# Nanobody design against an addiction module antitoxin from Cyanophyceae

Target antitoxin (possibly a single domain): MVEIRFTEPFRKRIKKLAKRYRSIQKDIAPIIKQLQEGILIGEQITDIKATVFKVRAKNSDIPSGKSGGYRLIYQVISPTLILLLVIYAKSDQITISSTEIKRLIQETFNQ

Starting nanobody (both chains are numbered sequentially): QVQLVESGGGLVQPGRSLRLSCAASGYDLSIFQSAWYRQAPGKQRELVASISSTGRTNYADSVKGRFTISRDNGKNTVYLQMNSLKPEDTAVYYCNVELFDYWGQGTQVTVSS

Co-folded model of the target and the binder:
Amino acid sequence: MVEIRFTEPFRKRIKKLAKRYRSIQKDIAPIIKQLQEGILIGEQITDIKATVFKVRAKNSDIPSGKSGGYRLIYQVISPTLILLLVIYAKSDQITISSTEIKRLIQETFNQ
Amino acid sequence: QVQLVESGGGLVQPGRSLRLSCAASGYDLSIFQSAWYRQAPGKQRELVASISSTGRTNYADSVKGRFTISRDNGKNTVYLQMNSLKPEDTAVYYCNVELFDYWGQGTQVTVSS
């Protein structure tokens, strides 16, 4: 079983999203459970030296038929440890740059 | 919708033990980190103990060696075993799921002669 940890940027963002989207816990839970089982879901971001993935999660609090949902960025630290680096809603932010992801990785490493 | 219900508090003498329970509904306690906090009158709420999804625990220095956090995934319940209770442990105890702002209503623990 893989330990899942959440960085401070991730914690701040998800607390903010949870105030707007009451079902976020249910929407994120399947993603976290698959990661705990060692299933590396999503697409790898290959222009970053670290092992980093981007995964989509539905947002059940927005109208059916609208594109969007959440994006989660996670880093594989070891076979038994995954860090959730950031979450954002597509309605708030279209994407996140490789430069920003690299910065978040560096900040987490210094913690 | 998520509910967290604490129980097991009471009035006990110093040196005695209590076991607190936090039963969750609408939420799977095995997926996210759970924690116990306490708040004494006139003080800020402080972390007492936490348990990760893999069972890794952490404790406040003031309770190390006396308190034990545990989880029963089959009952979707997290526990706090409190041994060797002291008057300074008197507080309302809350369970919380980190990451999301879900809190129970709390259970009173009073330790006095």

Every structure and binding outcome here is an in silico prediction from a model rather than a measurement.

## Design 1: p.Leu99Pro

In the starting binder, Leu99 of CDR3 lay against target Phe6, Phe10, Arg11 and Ile14. Introduced into this binder, p.Leu99Pro was a predicted improvement for binding, and the variant became the running best.

Proline kept these contacts except Phe10. Elsewhere, binder Ser52 and Thr54 gained hydrogen bonds to target Glu3, and binder Val2 met target Gln25. The ring may have stiffened the loop while still offering a nonpolar surface.

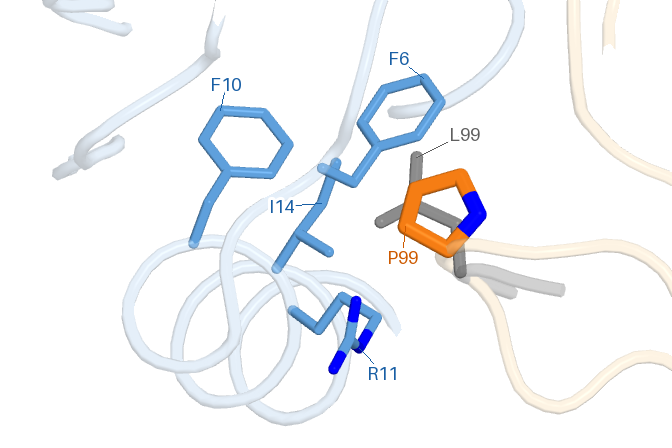
Binder p.Leu99Pro beside target Phe6, Phe10, Arg11 and Ile14, with the old side chain gray, the new one orange and target residues blue. Only one of the repeated predictions is pictured each time, with dashes for its possible hydrogen bonds; the text follows the consensus of the predictions, so the two can differ.

## Design 2: p.Gly26Thr

Gly26 in CDR1 made a backbone hydrogen bond to target Gln25. For binding to the target, p.Gly26Thr was predicted to be harmful, and it was dropped.

Threonine lost the bond and only grazed Gln25. Glycine allows backbone angles that β-branched residues resist, and the bond may have depended on that freedom.

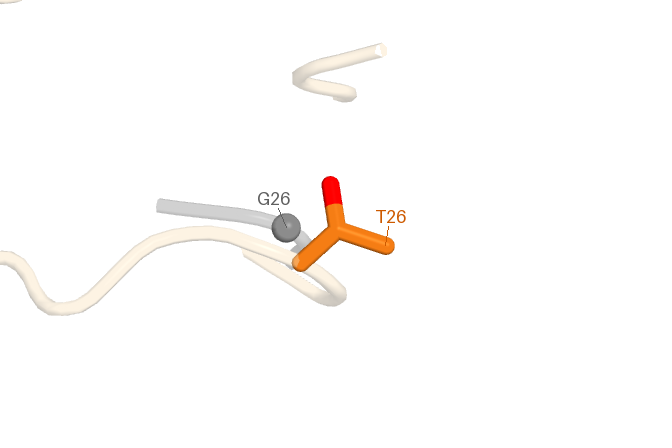
Binder p.Gly26Thr, with no target residue close enough to be drawn.

## Design 3: p.Ile31Leu

Ile31 in CDR1 rested on target Ala29 and Ile32, and formed a backbone hydrogen bond with target Gln36. The predicted affinity of the p.Ile31Leu variant, set against the running best, came out about even, so isoleucine stayed.

Leucine kept Ala29 and the hydrogen bond, trading Ile32 for Lys33. This stretch of target helix seemed to accept either aliphatic shape.

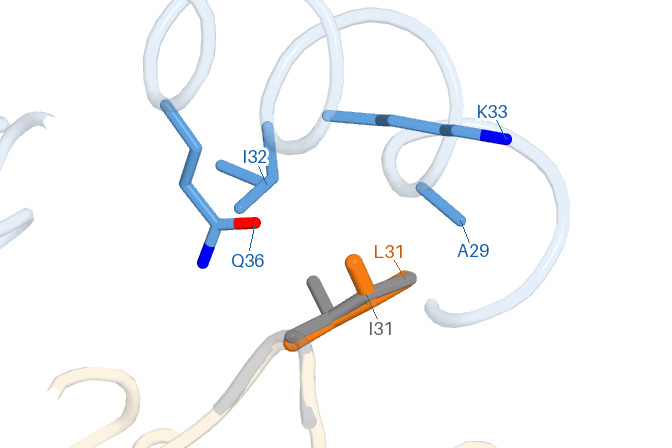
Binder p.Ile31Leu with target Ala29, Ile32, Lys33 and Gln36.

## Design 4: p.Tyr27His

The ring of Tyr27 in CDR1 leaned on target Gln25. With p.Tyr27His, predicted affinity for the target was roughly maintained, and the running best stood.

Histidine preserved the contact and added a hydrogen bond to Gln25. Such a bond may yield little when it merely replaces bonds to water.

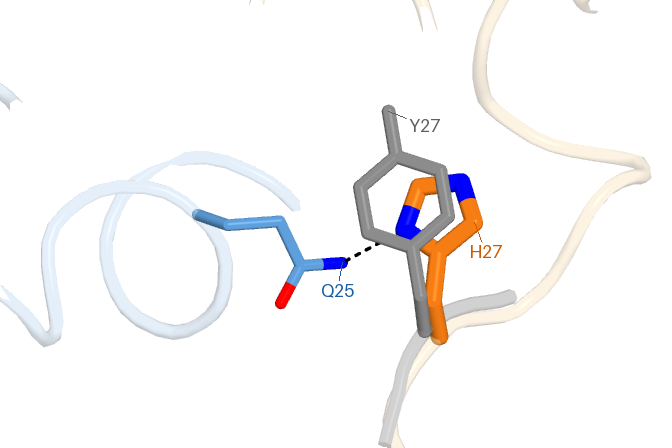
Binder p.Tyr27His next to target Gln25.

## Design 5: p.Phe100Ile

Phe100 in CDR3 bridged target Ile14 and Gln25. Our model suggested that p.Phe100Ile hindered recognition of the target, and it was not kept.

Isoleucine touched Ile14 and Ala18 but no longer Gln25. Binder Val2 and Tyr102 also lost Gln25, and binder Phe32 lost target Ile32. The broad aromatic ring probably spanned these target helices in a way that a shorter, branched side chain could not.

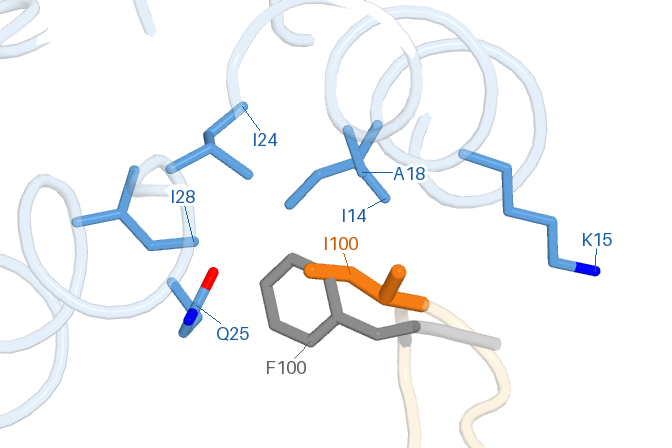
Binder p.Phe100Ile among target Ile14, Ala18, Ile24, Gln25 and Ile28.

## Design 6: p.Asp101Thr

Asp101 in CDR3 lay along target Lys15 and formed a salt bridge with it. Introduced into the running best, p.Asp101Thr was a predicted setback for binding and was discarded.

Threonine still touched Lys15 but, being uncharged, could not form the bridge. It apparently offered nothing to make up for that loss.

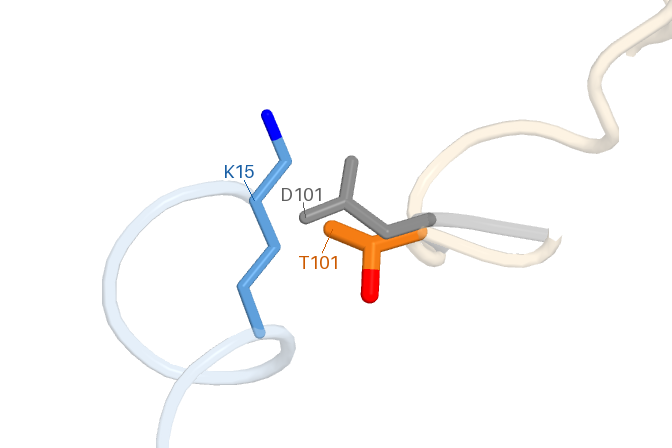
Binder p.Asp101Thr beside target Lys15.

## Design 7: p.Asp101Ile

This mutation put a nonpolar side chain in place of the same aspartate, the partner of target Lys15. For binding to the target, p.Asp101Ile was harmful in the model, so aspartate remained.

Isoleucine reached both Lys15 and Lys19 of the target. Contact with their hydrocarbon stems seemingly did not repay the missing salt bridge.

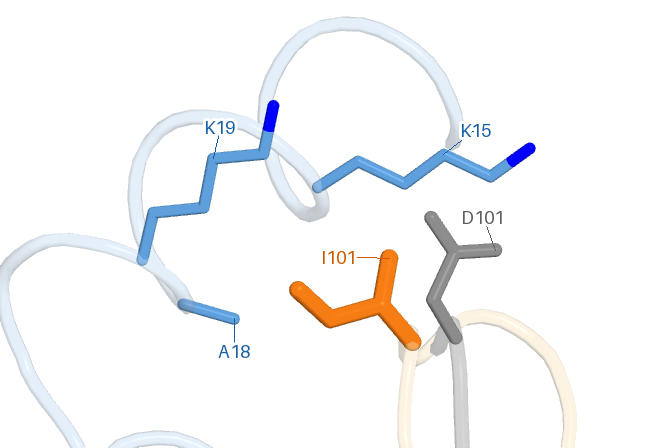
Binder p.Asp101Ile with target Lys15, Ala18 and Lys19.

## Design 8: p.Ile31Leu, p.Phe32Tyr and p.Glu98Asn

In CDR1, Ile31 contacted target Ala29, Ile32 and Gln36, while Phe32 sat among target Phe6, Ile28, Ala29 and Ile32. Glu98 in CDR3 by now only brushed target Arg11. The predicted affinity of the triple variant came out ahead, making it the running best.

Leu31 behaved as in design 3. Tyr32 kept Phe6 and exchanged its other partners for Gln25, to which it hydrogen-bonded. Asn98 made only glancing contact with Phe6 and Arg11. Binder Ser30 gained a backbone hydrogen bond to target Gln36, and binder Phe100 reached target Ile28, while binder Val2 left Gln25.

Because p.Ile31Leu had been neutral alone, the gain probably involved the other mutations, but their shares could not be separated.

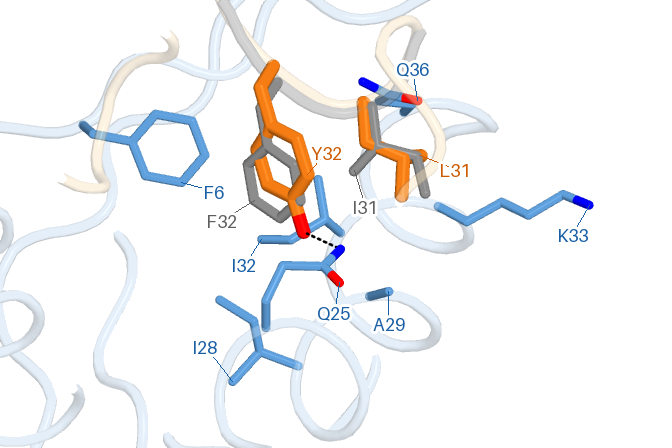
Binder p.Phe32Tyr and p.Ile31Leu with target Phe6, Gln25, Ile28, Ala29, Ile32, Lys33 and Gln36.

## Design 9: p.Tyr32Asn, p.Pro99Tyr and p.Phe100Asn

Binder Tyr32 touched target Phe6 and Gln25, Pro99 touched Phe6, Arg11 and Ile14, and Phe100 touched Ile14, Gln25 and Ile28. With all three replaced, predicted affinity worsened sharply, and the set was rejected.

The model could not place this binder reliably, so no new contacts could be assigned. Swapping two aromatics for small polar residues while enlarging position 99 plausibly spoiled the nonpolar fit, though no single mutation could be blamed.

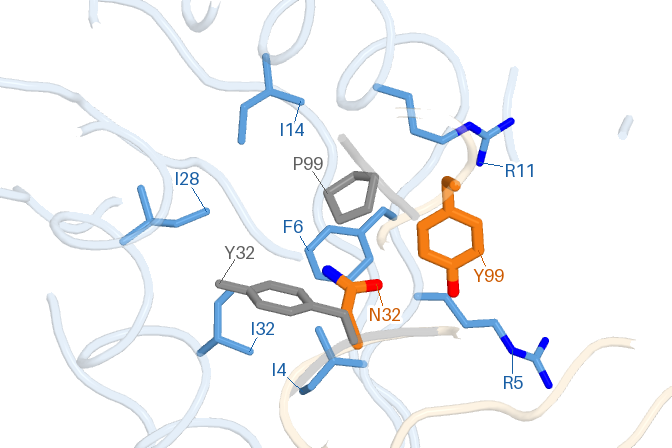
Binder p.Pro99Tyr and p.Tyr32Asn, laid onto the earlier design's pose, near target Phe6, Arg11, Ile14, Ile28 and Ile32.

## Design 10: p.Leu29Ile

Leu29 in CDR1 had no consistent contact with the target. Our model suggested that p.Leu29Ile enhanced recognition, and this variant became the running best.

Isoleucine had no lasting target partner either, so the contacts did not explain the gain. It may have supported the shape of CDR1 from within.

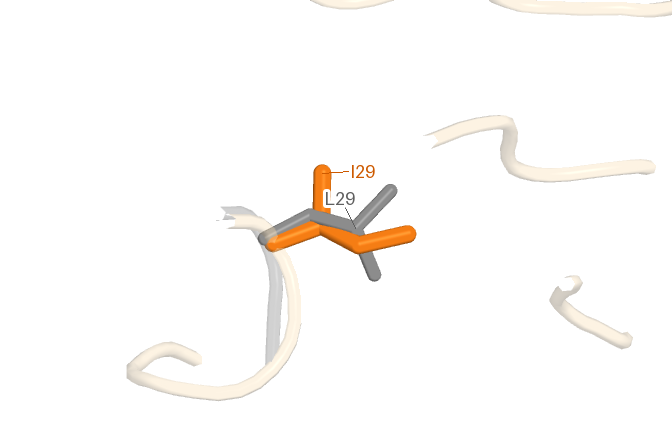
Binder p.Leu29Ile, with no target residue near enough to appear.

## Design 11: p.Asp101Pro

Binder Asp101 still held its salt bridge to target Lys15. Introduced into this binder, p.Asp101Pro was predicted to be a neutral change and was not adopted.

Proline lay against target Lys15 and Ala18, while binder Tyr32 gained target Ile32 and binder Phe100 gained target Ile24. The salt bridge was therefore replaceable, perhaps because a stiffer loop and wider nonpolar contact offset its loss.

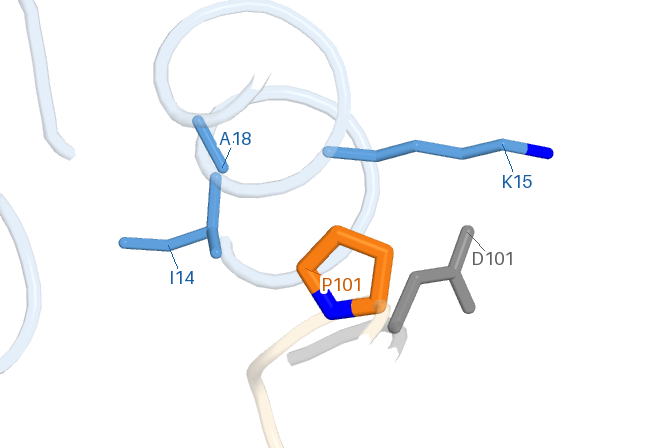
Binder p.Asp101Pro with target Ile14, Lys15 and Ala18.

## Design 12: p.Leu31Phe

Binder Leu31 rested on target Ala29 and Lys33, with a backbone hydrogen bond to Gln36. For binding to the target, p.Leu31Phe was computed to be harmful, and leucine was retained.

Phenylalanine kept all the same partners, so no lost contact accounted for the result. A rigid ring may have fitted this helix surface less well than an aliphatic chain.

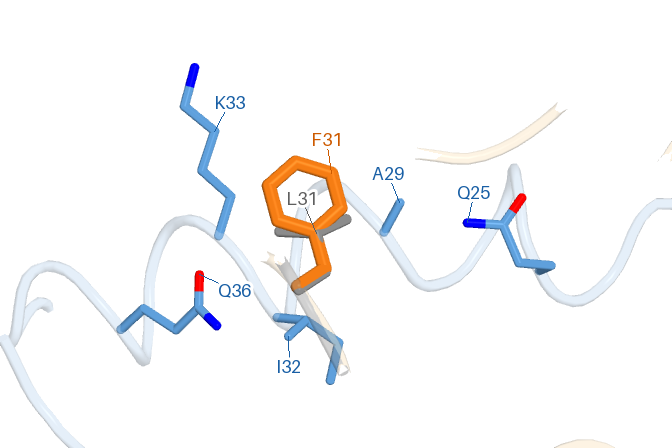
Binder p.Leu31Phe with target Gln25, Ala29, Ile32, Lys33 and Gln36.

## Design 13: p.Asp101Ala

Here binder Asp101, paired with target Lys15, was trimmed to a methyl side chain. The predicted affinity of the p.Asp101Ala variant came out far behind the running best, which was kept.

Alanine scarcely reached Lys15. Threonine, isoleucine and proline had all stayed against that lysine, so losing the close contact as well as the charge may explain the larger drop.

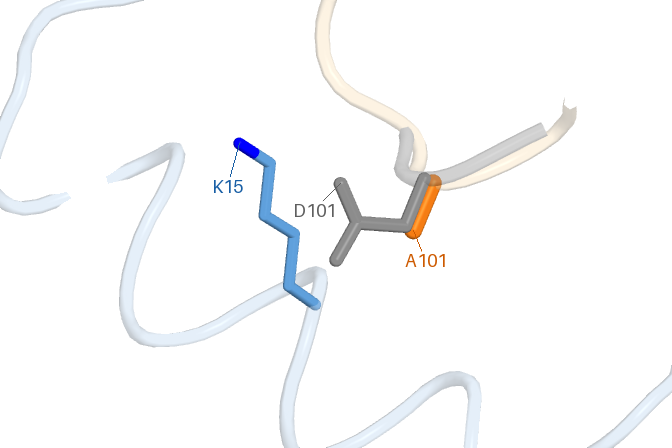
Binder p.Asp101Ala beside target Lys15.

## Design 14: p.Arg56Asp

Arg56 in CDR2 formed a salt bridge with target Glu3 but also sat near the positive charge of target Arg5. With p.Arg56Asp, predicted affinity worsened, and arginine stayed.

Aspartate put a negative charge beside Glu3, and binder Thr54 lost its hydrogen bond to that glutamate. Turning attraction into repulsion probably outweighed any relief near Arg5.

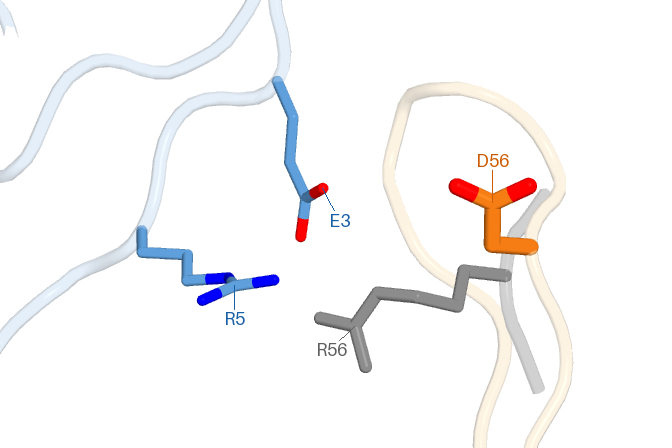
Binder p.Arg56Asp with target Glu3 and Arg5.

## Design 15: p.Leu31Tyr, p.Pro99Trp and p.Phe100Arg

Binder Leu31 met target Ala29, Lys33 and Gln36, while Pro99 and Phe100 together covered target Phe6, Arg11, Ile14, Gln25 and Ile28. Our model suggested that the three mutations severely hindered recognition, and none was carried forward.

No trustworthy bound arrangement emerged. Tryptophan may have been too large for the proline site, and arginine would have brought charge into a largely nonpolar patch, but neither effect was isolated.

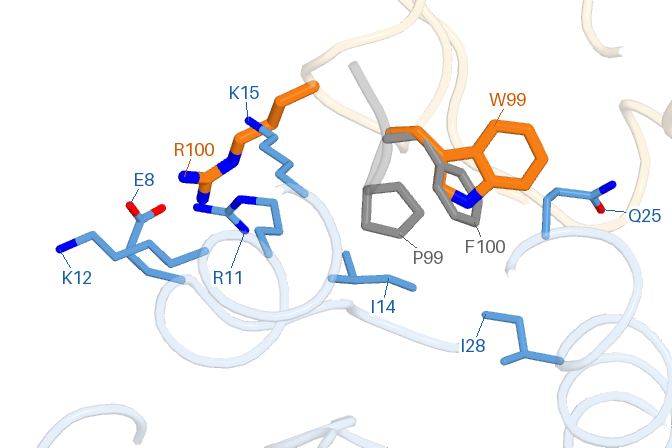
Binder p.Pro99Trp and p.Phe100Arg, laid onto the earlier design's pose, near target Arg11, Ile14, Lys15, Gln25 and Ile28.

## Design 16: p.Tyr32Gly, p.Arg56Lys and p.Tyr102Ala

Binder Tyr32 contacted target Phe6 and Gln25, Arg56 paired with target Glu3, and Tyr102 in CDR3 leaned on Gln25. Introduced together, these mutations were a predicted setback for binding and were set aside.

Gly32 hardly touched Phe6, and Ala102 had no regular partner, although Lys56 kept the salt bridge. Binder Leu31 and Thr54 lost their hydrogen bonds, and Pro99 left target Arg11. Binder Ser53 gained a bond to the backbone of target Ile4, and Phe100 reached target Ala18 and Ile24. Removing both rings around Gln25 was a plausible, unproven cause.

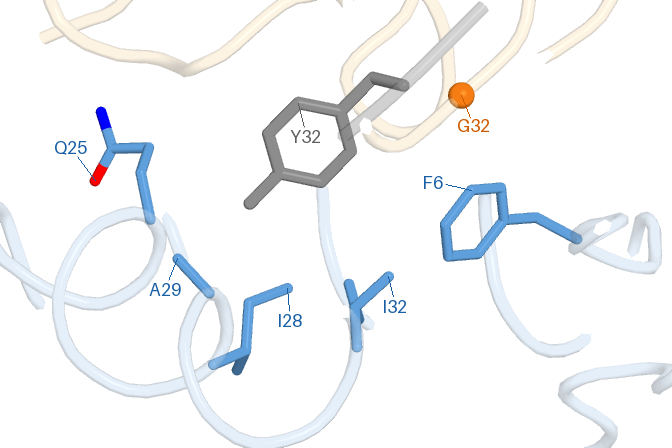
Binder p.Tyr32Gly with target Phe6, Gln25, Ile28, Ala29 and Ile32.

## Design 17: p.Leu31Val, p.Ser52Arg and p.Arg56Trp

Binder Leu31 touched target Ala29, Lys33 and Gln36. In CDR2, Ser52 only skimmed target Glu3, with which Arg56 formed its salt bridge. For predicted binding, the combination was inconsequential, and the running best was unchanged.

Trp56 made no stable contact, but Arg52 took over the bridge to Glu3, again near target Arg5. Val31 kept leucine's partners and added Ile32, and binder Asp28 paired with target Lys33. Binder Tyr32 shifted its hydrogen bond to the backbone of Gln25, which binder Val2 also touched, while Ser30 and Thr54 lost their bonds. The positive charge facing Glu3 could apparently come from either CDR2 position.

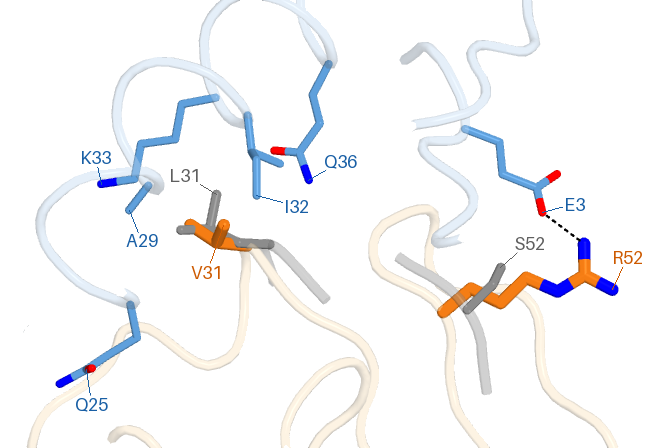
Binder p.Leu31Val and p.Ser52Arg with target Glu3, Ala29, Ile32, Lys33 and Gln36.

## Design 18: p.Tyr27Asp, p.Ser30Asp and p.Ser52Tyr

Binder Tyr27 lay against target Gln25, Ser30 made a backbone hydrogen bond to target Gln36, and Ser52 brushed target Glu3. The predicted affinity of this variant came out behind the running best, and it was dropped.

Asp27 still touched Gln25 and Tyr52 settled against Glu3, but Asp30 lost Gln36. Binder Thr54 lost its bond to Glu3, and Pro99 left target Arg11. Binder Phe100 gained target Ala18 and Ile24, while Tyr102 traded its packing against Gln25 for a hydrogen bond. The cost could not be pinned on one mutation.

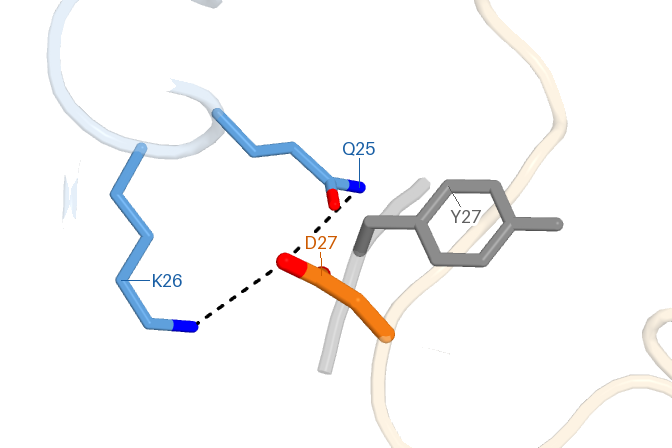
Binder p.Tyr27Asp near target Gln25 and Lys26.

## The resulting binder

Design 10 was the best overall, carrying p.Leu29Ile, p.Ile31Leu, p.Phe32Tyr, p.Glu98Asn and p.Leu99Pro. It was predicted to bind far better than the starting nanobody, with a confidently modelled interface.

Final sequence: QVQLVESGGGLVQPGRSLRLSCAASGYDISLYQSAWYRQAPGKQRELVASISSTGRTNYADSVKGRFTISRDNGKNTVYLQMNSLKPEDTAVYYCNVNPFDYWGQGTQVTVSS

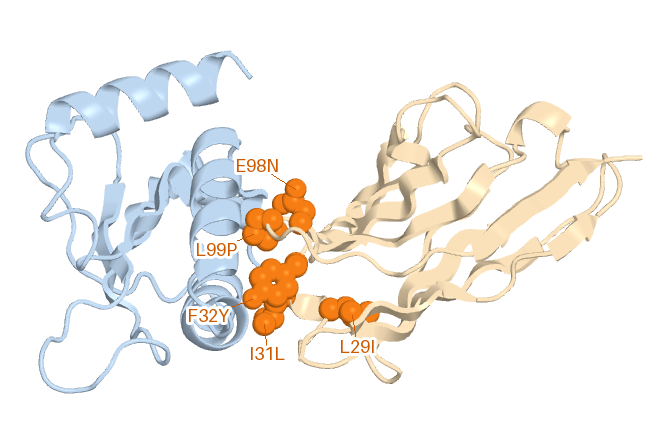
The whole final complex, with the target pale blue, the binder pale orange and side chains that differ from the start as orange spheres.

## What the predictions favored for this target

At the center, the predictions favored compact proline at binder position 99 against target Phe6, Arg11 and Ile14, and aromatic Phe100 across target Ile14, Gln25 and Ile28. Target Gln25 was also met by the binder's Gly26 backbone and the rings of Tyr27, Tyr32 and Tyr102, with histidine an equal alternative at 27. Position 31 suited an aliphatic side chain, and the backbone at 30 and 31 joined Ser53 in hydrogen bonding to target Gln36. Isoleucine was preferred to leucine at 29 despite making no steady contact.

At the edges, target Glu3 favored a positive CDR2 partner, at binder position 56 or possibly 52. Target Lys15 favored aspartate at 101, matched only by proline among the replacements tried.

The changes to avoid were threonine at 26, phenylalanine at 31, a negative charge at 56, isoleucine at 100, and threonine, isoleucine or especially alanine at 101. Combinations that put a bulky aromatic at 99 and a polar or charged residue at 100 left no reliable predicted complex.